Engineer: The target is DNA polymerase subunit beta from Methanomicrobia, possibly a single domain: MKQRIRDFLFTKDGLVFSVVDYVPQEYYGGGEGVRAMLRYVPDEKGERMNKKRGIRYRKLGTGEAFEYMKLHHPGWVYDVFAVPYDEIQEYLRPEKELERVCQEDEKVSRLIDTLEDMGVRRKSMGITGSRLTSLSQANSDIDLVVYGKEWWRAREILSEVISTDQSRPNLKPIPEDVWQKIYKKRVPEIGFQEFLIHEVRKYNRAMWEDTYFDLLYVGEGEYKPPKYRRKVEKRTITGMVLSAKYAFDSPSVFEIEHPMVDRVLSYTHTYAGQVFEGEILEARGMLEETEKGIQLVVGTTREAKGEWIRSLTLLEGCK

The starting design is a 65-residue minibinder: MDDDDDEEILEEILDYFFRLFHKVLDIFDDDINDDDDDDEFEELFNYLLEYGQKKLKKKLKKKRK

A model of the two together, with the target as the first chain:
């Protein structure tokens, strides 16, 4: 079974999980299951209604999810949950459910049609999140997925429409008050103005008919950085970005030109897409020796405190 | 009972769980309309830390045979 992040599944007993890994979980006694987190459970008093199933659901926080699973499925509890393949009733892929989601939501249908008209391949698009599971509410964001290299094409098209062409008035940049909300949630080590300068040029989110949407990247597989041999020290470096091919992957990877350091990695989403090829980055993080050279890692603590990535080229170019 | 080895095992376990925490956070933190809050992520972090402590205990038992 080929699992991907942003997929969802329903179990035979009605539980709803968000898939969180490309790699399955090997059970202690053998066999494999899907690495996932429990998001919704059936609840007659729940705030969500799945009309196709005729069942009400309640959304769980992570603590509640672990308590529920320890009680009802203790054998599925690992660092995340592992759902056995034979317990899966329905496996939902964002791209395979796209036409259903578009039939259920005309605003989403218009967004997909508009992106297709601008040249994004429809077969490479999908909708994930609460709309994928038919558990959305009226104010739900649009969680648009684009797979592989088509994501980069979609981003380029979006950047042109928002920044120069403006032929699509319903497709607008994120307003500053929304960026302020995002900044408060992420608590990055850079100031709001530098954060904003970087975020507005990523073009991985926008407004569609006054609704926030993400342009979510789902790659062909998980990038695996080389194993470290030892941690050296936290250090601040500068270097020219040679490749940003993996800039929106998890972890994000920036190959650089530097006398000692081969690459910068970010495990926090805050710095995904932070710098592009040809720019001079500044990064502070943990310097690590690996079997394939020296790397600098951002996201080594809960909130990546004392760690950052920023584009000196971009900042210098801003007035 | 090598203190240097114990420190390396602890660092490896903490790295793994911080990286897992960020991965799960990234997947959950895509709804601007405030279904996510600090308490939810605090609970995830504490669970992963506890899980890592259990994994450390198992690794140290294997070293002692």
């Amino acid at each position: 079974m080929k699992q991907r992040i942003r997929d969802f599944l329903f179990t035979k007993d009605g539980l709803v999980f968000s898939v969180v890994d490309y790699v399955p979980q090997e059970y202690y006694g053998g066999g494999e299951g899907v690495r996932a987190m429990l998001r919704y459970v059936p609840d007659e008093k729940g705030e969500r209604m799945n009309k196709k199933r005729g069942i009400r659901y309640r959304k769980l926080g992570t603590g509640e999810a672990f308590e529920y699973m320890k009680l009802h499925h203790p054998g599925w509890v690992y660092d995340v949950f592992a759902v056995p393949y034979d317990e899966i009733q329905e496996y939902l892929r964002p791209e395979k459910e796209l036409e259903r989601v578009c039939q259920e939501d005309e605003k989403v249908s218009r967004l997909i049609d508009t992106l297709e008209d601008m040249g994004v391949r429809r077969k490479s698009m999908g909708i994930t999140g609460s709309r994928l599971t038919s558990l959305s509410q009226a104010n739900s964001d649009i969680d648009l997925v684009v797979y592989g290299k088509e994501w980069w094409r979609a981003r380029e098209i979006l950047s042109e429409v928002i920044s120069t062409d403006q032929s699509r008035p319903n497709l607008k940049p994120i307003p500053e008050d929304v960026w302020q909300k995002i900044y408060k949630k992420r608590v990055p080590e850079i100031g709001f103005q530098e954060f904003l300068i970087h975020e507005v040029r990523k073009y991985n989110r926008a407004m569609w008919e006054d609704t926030y949407f993400d342009l979510l990247y789902v790659g062909e597989g998980e990038y695996k950085p080389p194993k470290y041999r030892r941690k050296v020290e936290k250090r601040t470096i500068t270097g020219m970005v040679l490749s940003a091919k993996y800039a929106f992957d998890s972890p994000s990877v920036f190959e650089i030109e530097h006398p000692m350091v081969d690459r910068v990695l970010s495990y926090t989403h805050t710095y995904a897409g932070q710098v592009f090829e040809g720019e001079i980055l500044e990064a502070r993080g943990m310097l690590e020796e690996t079997e394939k050279g020296i790397q600098l890692v951002v996201g080594t603590t809960r909130e990546a405190k004392g760690e950052w990535i920023r584009s000196l080229t971009l900042l210098e170019g801003c007035k | 009972m090598d203190d240097d080895d114990d420190e390396e095992i602890l660092e490896e376990i903490l790295d793994y769980f911080f990286r897992l925490f960020h991965k799960v956070l990234d997947i959950f933190d895509d709804d601007i309309n405030d279904d996510d809050d600090d308490d939810e992520f605090e609970e995830l972090f504490n669970y992963l830390l506890e899980y890592g402590q259990k994994k450390l205990k198992k690794k140290l038992k294997k070293k002692r045979k």

How does it sit?

Analyst: Its first helix runs from target Tyr228 past Tyr267 to Met37. An acidic loop reaches target Asp141 and Lys185, and the second helix lies against target Thr62, Phe66 and Asp79. All structures and binding effects here are computed estimates, not measurements.

Engineer: The first trial is E12W/Y16F/D34M. Binder Glu12 has a backbone hydrogen bond to target Tyr228, Tyr16 bonds to target Asp79, and loop residue Asp34 grazes target Lys185. What happens?

Analyst: The modelled interface deteriorates sharply, leaving no reliable placement. Losing polar groups may hurt, but no substitution can be singled out.

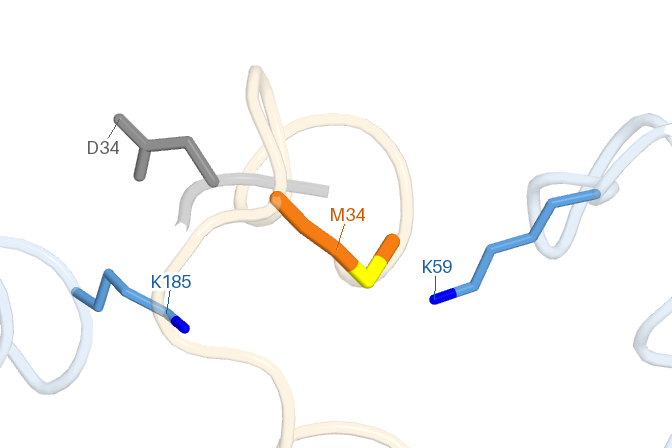
D34M near target Lys59 and Lys185, with the old side chain gray, the new one orange and target residues blue. The close-ups each come from a single predicted structure, whose polar contacts are dashed; a bond that most other predictions lack is treated as absent in the text.

Engineer: And E11D/L44I? Binder Glu11 brushes target Tyr228 and Lys231, while Leu44 rests on target Thr62 and Phe66.

Analyst: This is predicted to weaken binding. Asp11 makes no stable contact, and Ile44 keeps Thr62 but loses Phe66. Branching near the backbone may suit that spot poorly.

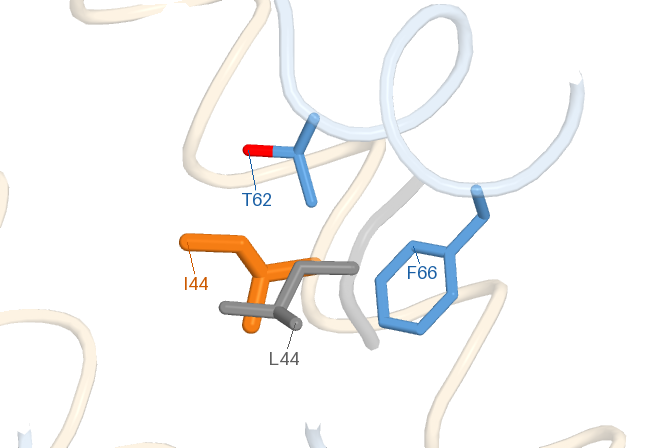
L44I with target Thr62 and Phe66.

Engineer: What about E11Y/E12Y/D30W? Those glutamates lie by target Tyr228, and loop residue Asp30 is near the like-charged target Asp143.

Analyst: Predicted binding weakens greatly, and the binder's position becomes uncertain. Bulky aromatics may fit badly here, though there are no dependable contacts to check.

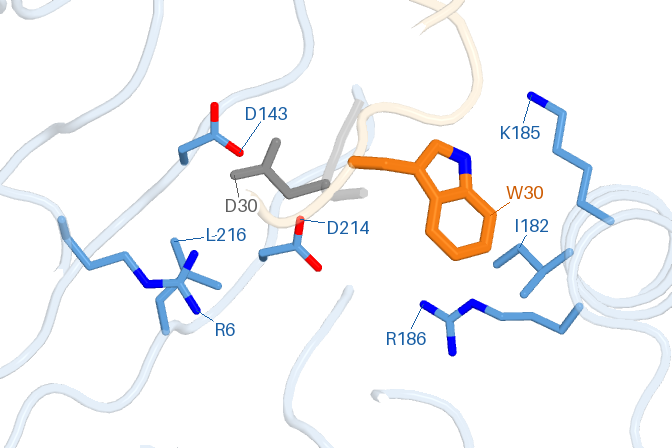
D30W amid target Arg6, Asp143, Lys185 and Asp214.

Engineer: Next is Y16F/D30S/E40Y. Binder Tyr16 bonds to target Asp79, Asp30 neighbours target Asp143, and Glu40 contacts target Gly61 and Thr62.

Analyst: The modelled interface deteriorates, again without a trustworthy pose. Any benefit from removing the repulsion at position 30 is not apparent, and the cause stays open.

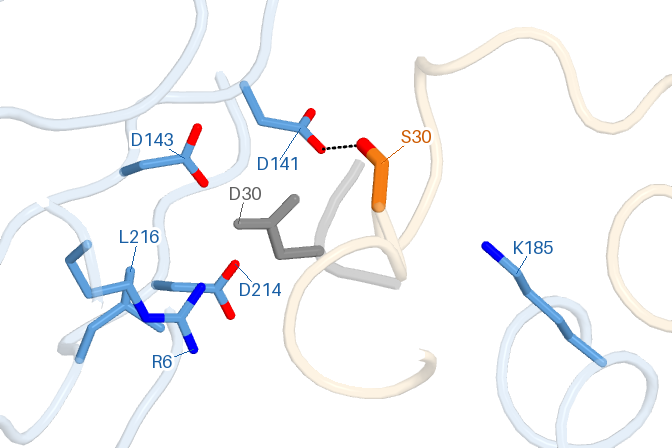
D30S near target Arg6, Asp141 and Asp143.

Engineer: How does D26N/Y47H fare? Binder Asp26 hydrogen-bonds to target His269. Tyr47 lies against target Phe66 and Asp79 and bonds to the Tyr78 backbone.

Analyst: It is predicted to strengthen binding and becomes the running best. Asn26 retains His269, while His47 keeps Phe66 and bonds to the backbones of both Tyr78 and Asp79. A compact polar ring may suit that loop, although shedding the charge at 26 could also contribute.

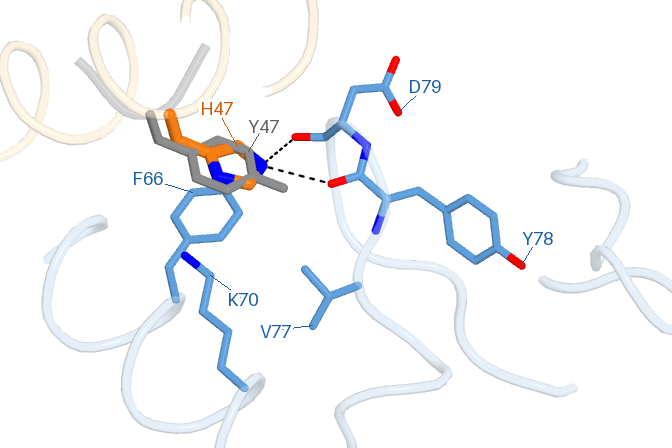
Y47H with target Phe66, Tyr78 and Asp79.

Engineer: On that design, what of H22L? Binder His22 touches target Tyr267 and Thr268 and bonds to the Thr301 backbone.

Analyst: The modelled interface is about as good, so His22 stays. Leucine keeps only Tyr267, suggesting the hydrogen bond is dispensable.

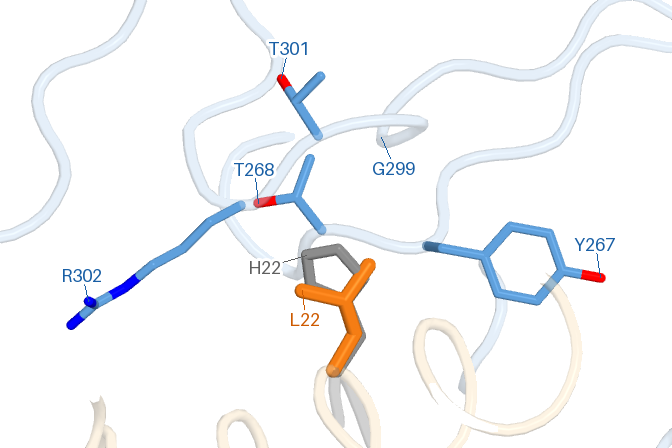
H22L with target Tyr267, Thr268 and Thr301.

Engineer: Then L20M/D30K? Binder Leu20 nestles against target Asp79 and Val80. Asp30 now forms a salt bridge with target Arg6, close to Asp143 and Asp214.

Analyst: The pair is predicted to weaken binding. Met20 only skims its neighbours, and Lys30 finds no lasting partner. Either looser packing or the lost salt bridge could be responsible.

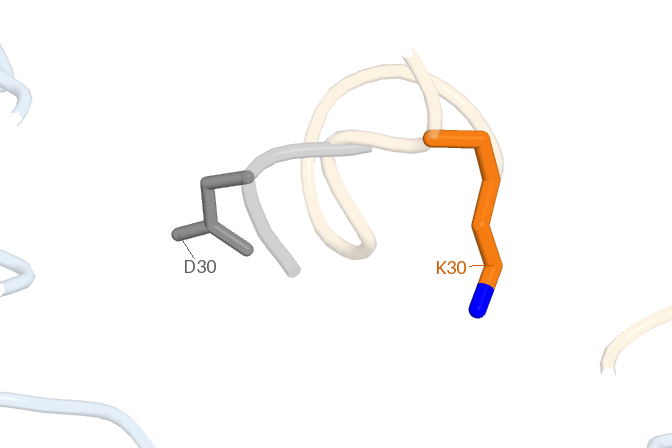
D30K, with the old binder overlaid on the new pose and no target residue near enough to draw.

Engineer: And E11K/D30E/F45M? Binder Glu11 grazes target Tyr228 and Lys231, Asp30 pairs with target Arg6, and Phe45 leans on target Arg302.

Analyst: Predicted binding is essentially unchanged, and the running best stands. Lys11 remains peripheral, Glu30 preserves the salt bridge, and Met45 still meets Arg302. An acid at 30 seems compatible despite the nearby target acids.

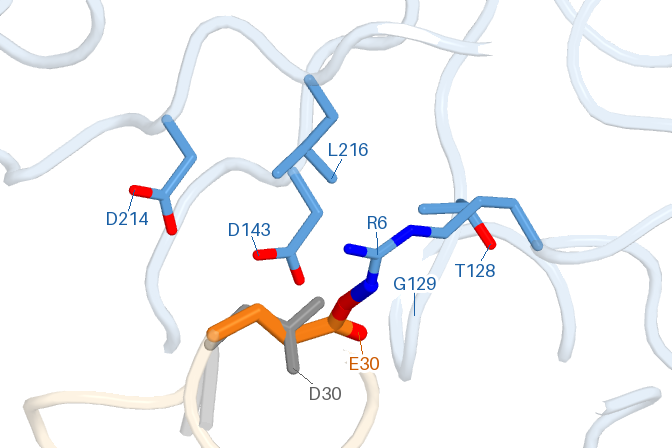
D30E with target Arg6, Asp143 and Asp214.

Engineer: What does E40K do? Binder Glu40 sits on target Gly61, its backbone bonded to Thr62.

Analyst: The modelled interface holds level, and Glu40 stays. Lys40 gives up those contacts and merely brushes target Arg302, so they appear nonessential.

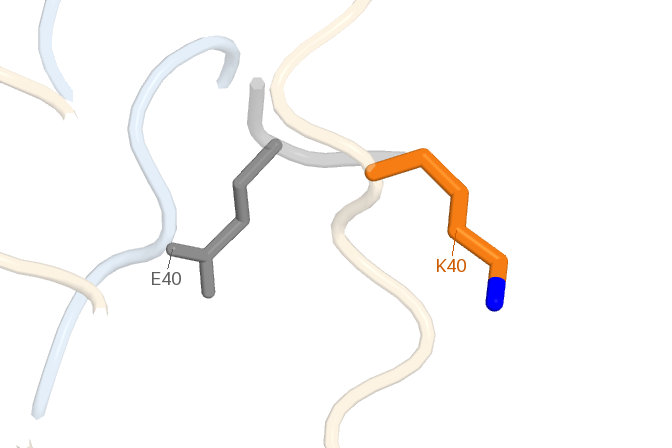
E40K, with the old binder superimposed on the new pose and no target residue close enough to show.

Engineer: Now F18V. Binder Phe18, in the first helix, presses against target Thr301 and Arg302.

Analyst: The modelled interface improves, making this the running best. Val18 contacts target Thr300 and Thr301, and binder Asn26 gains a backbone bond to target Arg6. A smaller hydrophobic group probably lets the helix settle better against this loop.

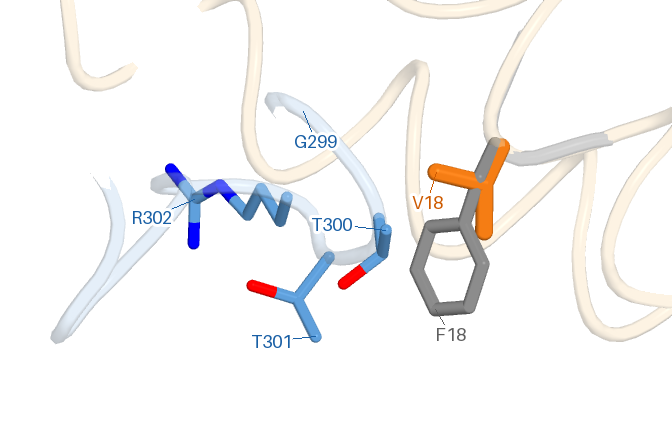
F18V beside target Thr300, Thr301 and Arg302.

Engineer: What about F21Q/D34N? Binder Phe21 lies against target Arg302, and Asp34 now has a salt bridge to target Lys59.

Analyst: Together they are predicted to weaken binding. Gln21 scarcely reaches Arg302, and Asn34 trades the salt bridge for a backbone bond to target Lys185. Aromatic rings pack well against arginine, so that loss may matter, as may the missing charge.

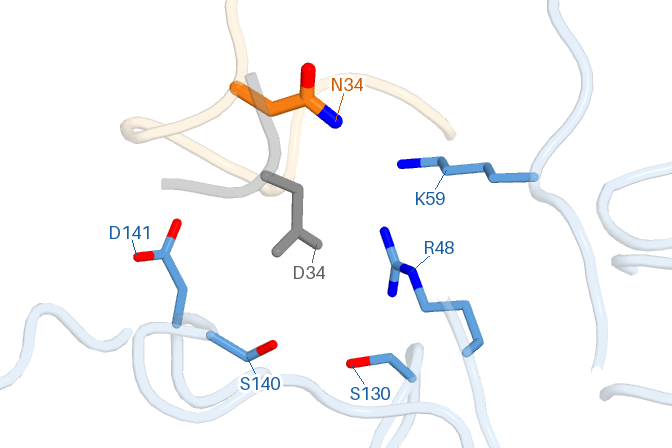
D34N near target Arg48, Lys59 and Asp141.

Engineer: And F28V/E43K/L44M? Binder Phe28 covers target Met37, Arg39 and Thr62. Glu43 touches target Gly63, and Leu44 meets target Thr62 and Phe66.

Analyst: These are predicted to strengthen binding and join the running best. Each keeps its partners, Val28 adds a backbone bond to Arg39, and binder Val24 now reaches Met37. Less bulk at 28 may allow a closer approach, but the credit cannot be divided.

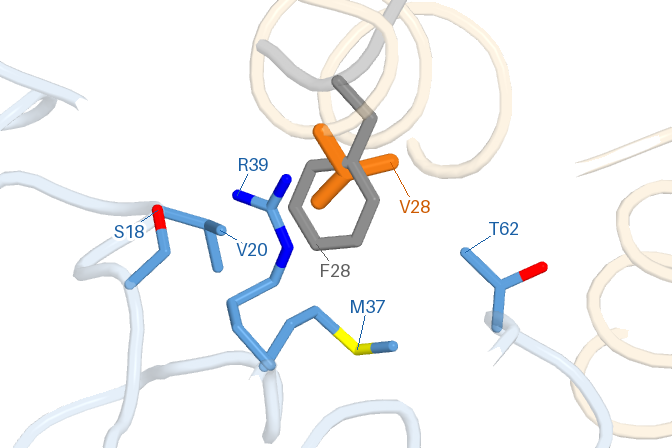
F28V with target Met37, Arg39 and Thr62.

Engineer: Next comes D29E/I32D/E42K. Binder Asp29 pairs with target Lys185. Ile32 packs against target Ile182 and Tyr212, and Glu42 against target Arg302.

Analyst: Predicted binding barely moves, so none is kept. Glu29 bonds to target His269, Asp32 forms salt bridges with target Arg48 and Lys59, and Lys42 stays on Arg302 despite the like charge. The loop apparently compensates by finding other partners.

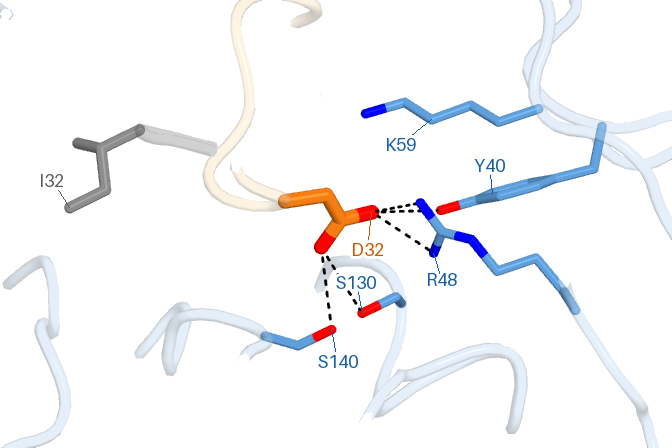
I32D near target Arg48 and Lys59, with the old binder overlaid on the new pose.

Engineer: What about E11A? Binder Glu11 still just grazes target Tyr228 and Lys231.

Analyst: The modelled interface is much the same, and Glu11 remains. Ala11 bonds to Tyr228 through its backbone, so the glutamate side chain seems to add little.

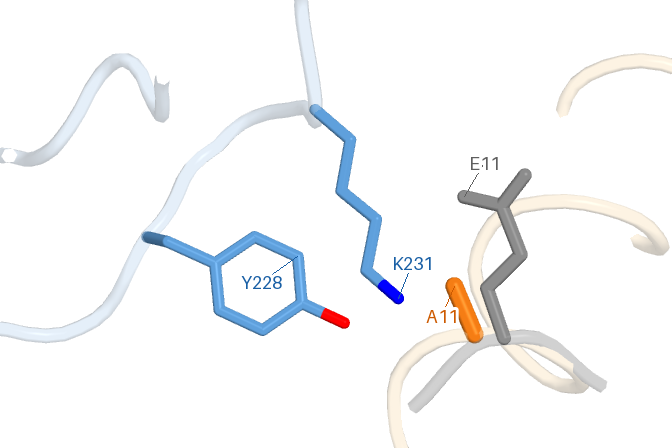
E11A beside target Tyr228 and Lys231.

Engineer: And Y16K/N33G/M44L? Binder Tyr16 now only brushes target Asp79, Asn33 bonds to the backbone of target Asn139, and Met44 rests on target Thr62 and Phe66.

Analyst: There is no clear change in predicted binding, and the running best stands. Lys16 lacks a stable contact, Gly33 skims target Lys185, and Leu44 keeps both partners. This hints that methionine was not central to the earlier gain.

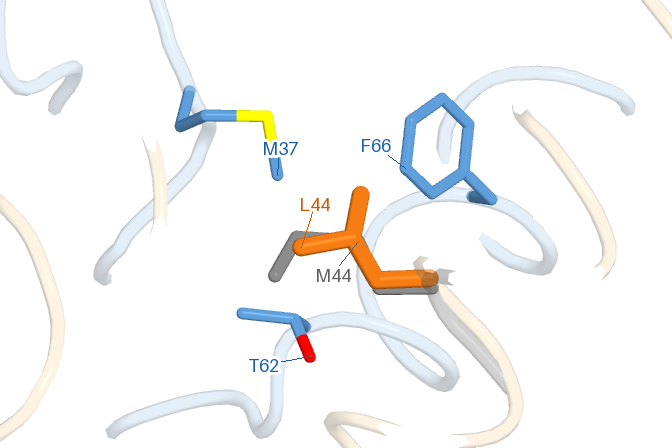
M44L with target Met37, Thr62 and Phe66.

Engineer: Which design is best overall?

Analyst: The one carrying F18V/D26N/F28V/E43K/L44M/Y47H, with a confidently modelled interface and far stronger predicted binding than the start: MDDDDDEEILEEILDYFVRLFHKVLNIVDDDINDDDDDDEFEKMFNHLLEYGQKKLKKKLKKKRK

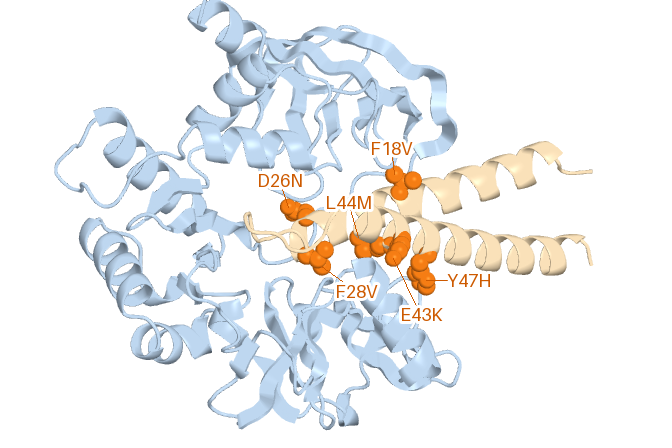
The final complex, with the target pale blue, the binder pale orange and side chains that differ from the start as orange spheres.

Engineer: So what does this target want?

Analyst: The predictions favor compact hydrophobic side chains on the first helix: valine at 18 against target Thr300 and Thr301 and, less certainly, at 28 against target Met37. They support keeping binder Leu20 on target Asp79 and Phe21 on target Arg302, with asparagine at 26 by target His269. On the second helix, they favor leucine or methionine at 44 and histidine at 47, both against target Phe66. Binder Asp15 and Arg19 provide salt bridges to target Lys231 and Glu288, though neither is varied.

Binder positions 11, 22 and 40 each tolerate a lone substitution, and the loop looks adaptable, though an acid is safest at 30. The predictions discourage aromatics at 12, phenylalanine at 16, glutamine at 21, isoleucine at 44 and removing the acid at 34, but each of those warnings rests on combined substitutions.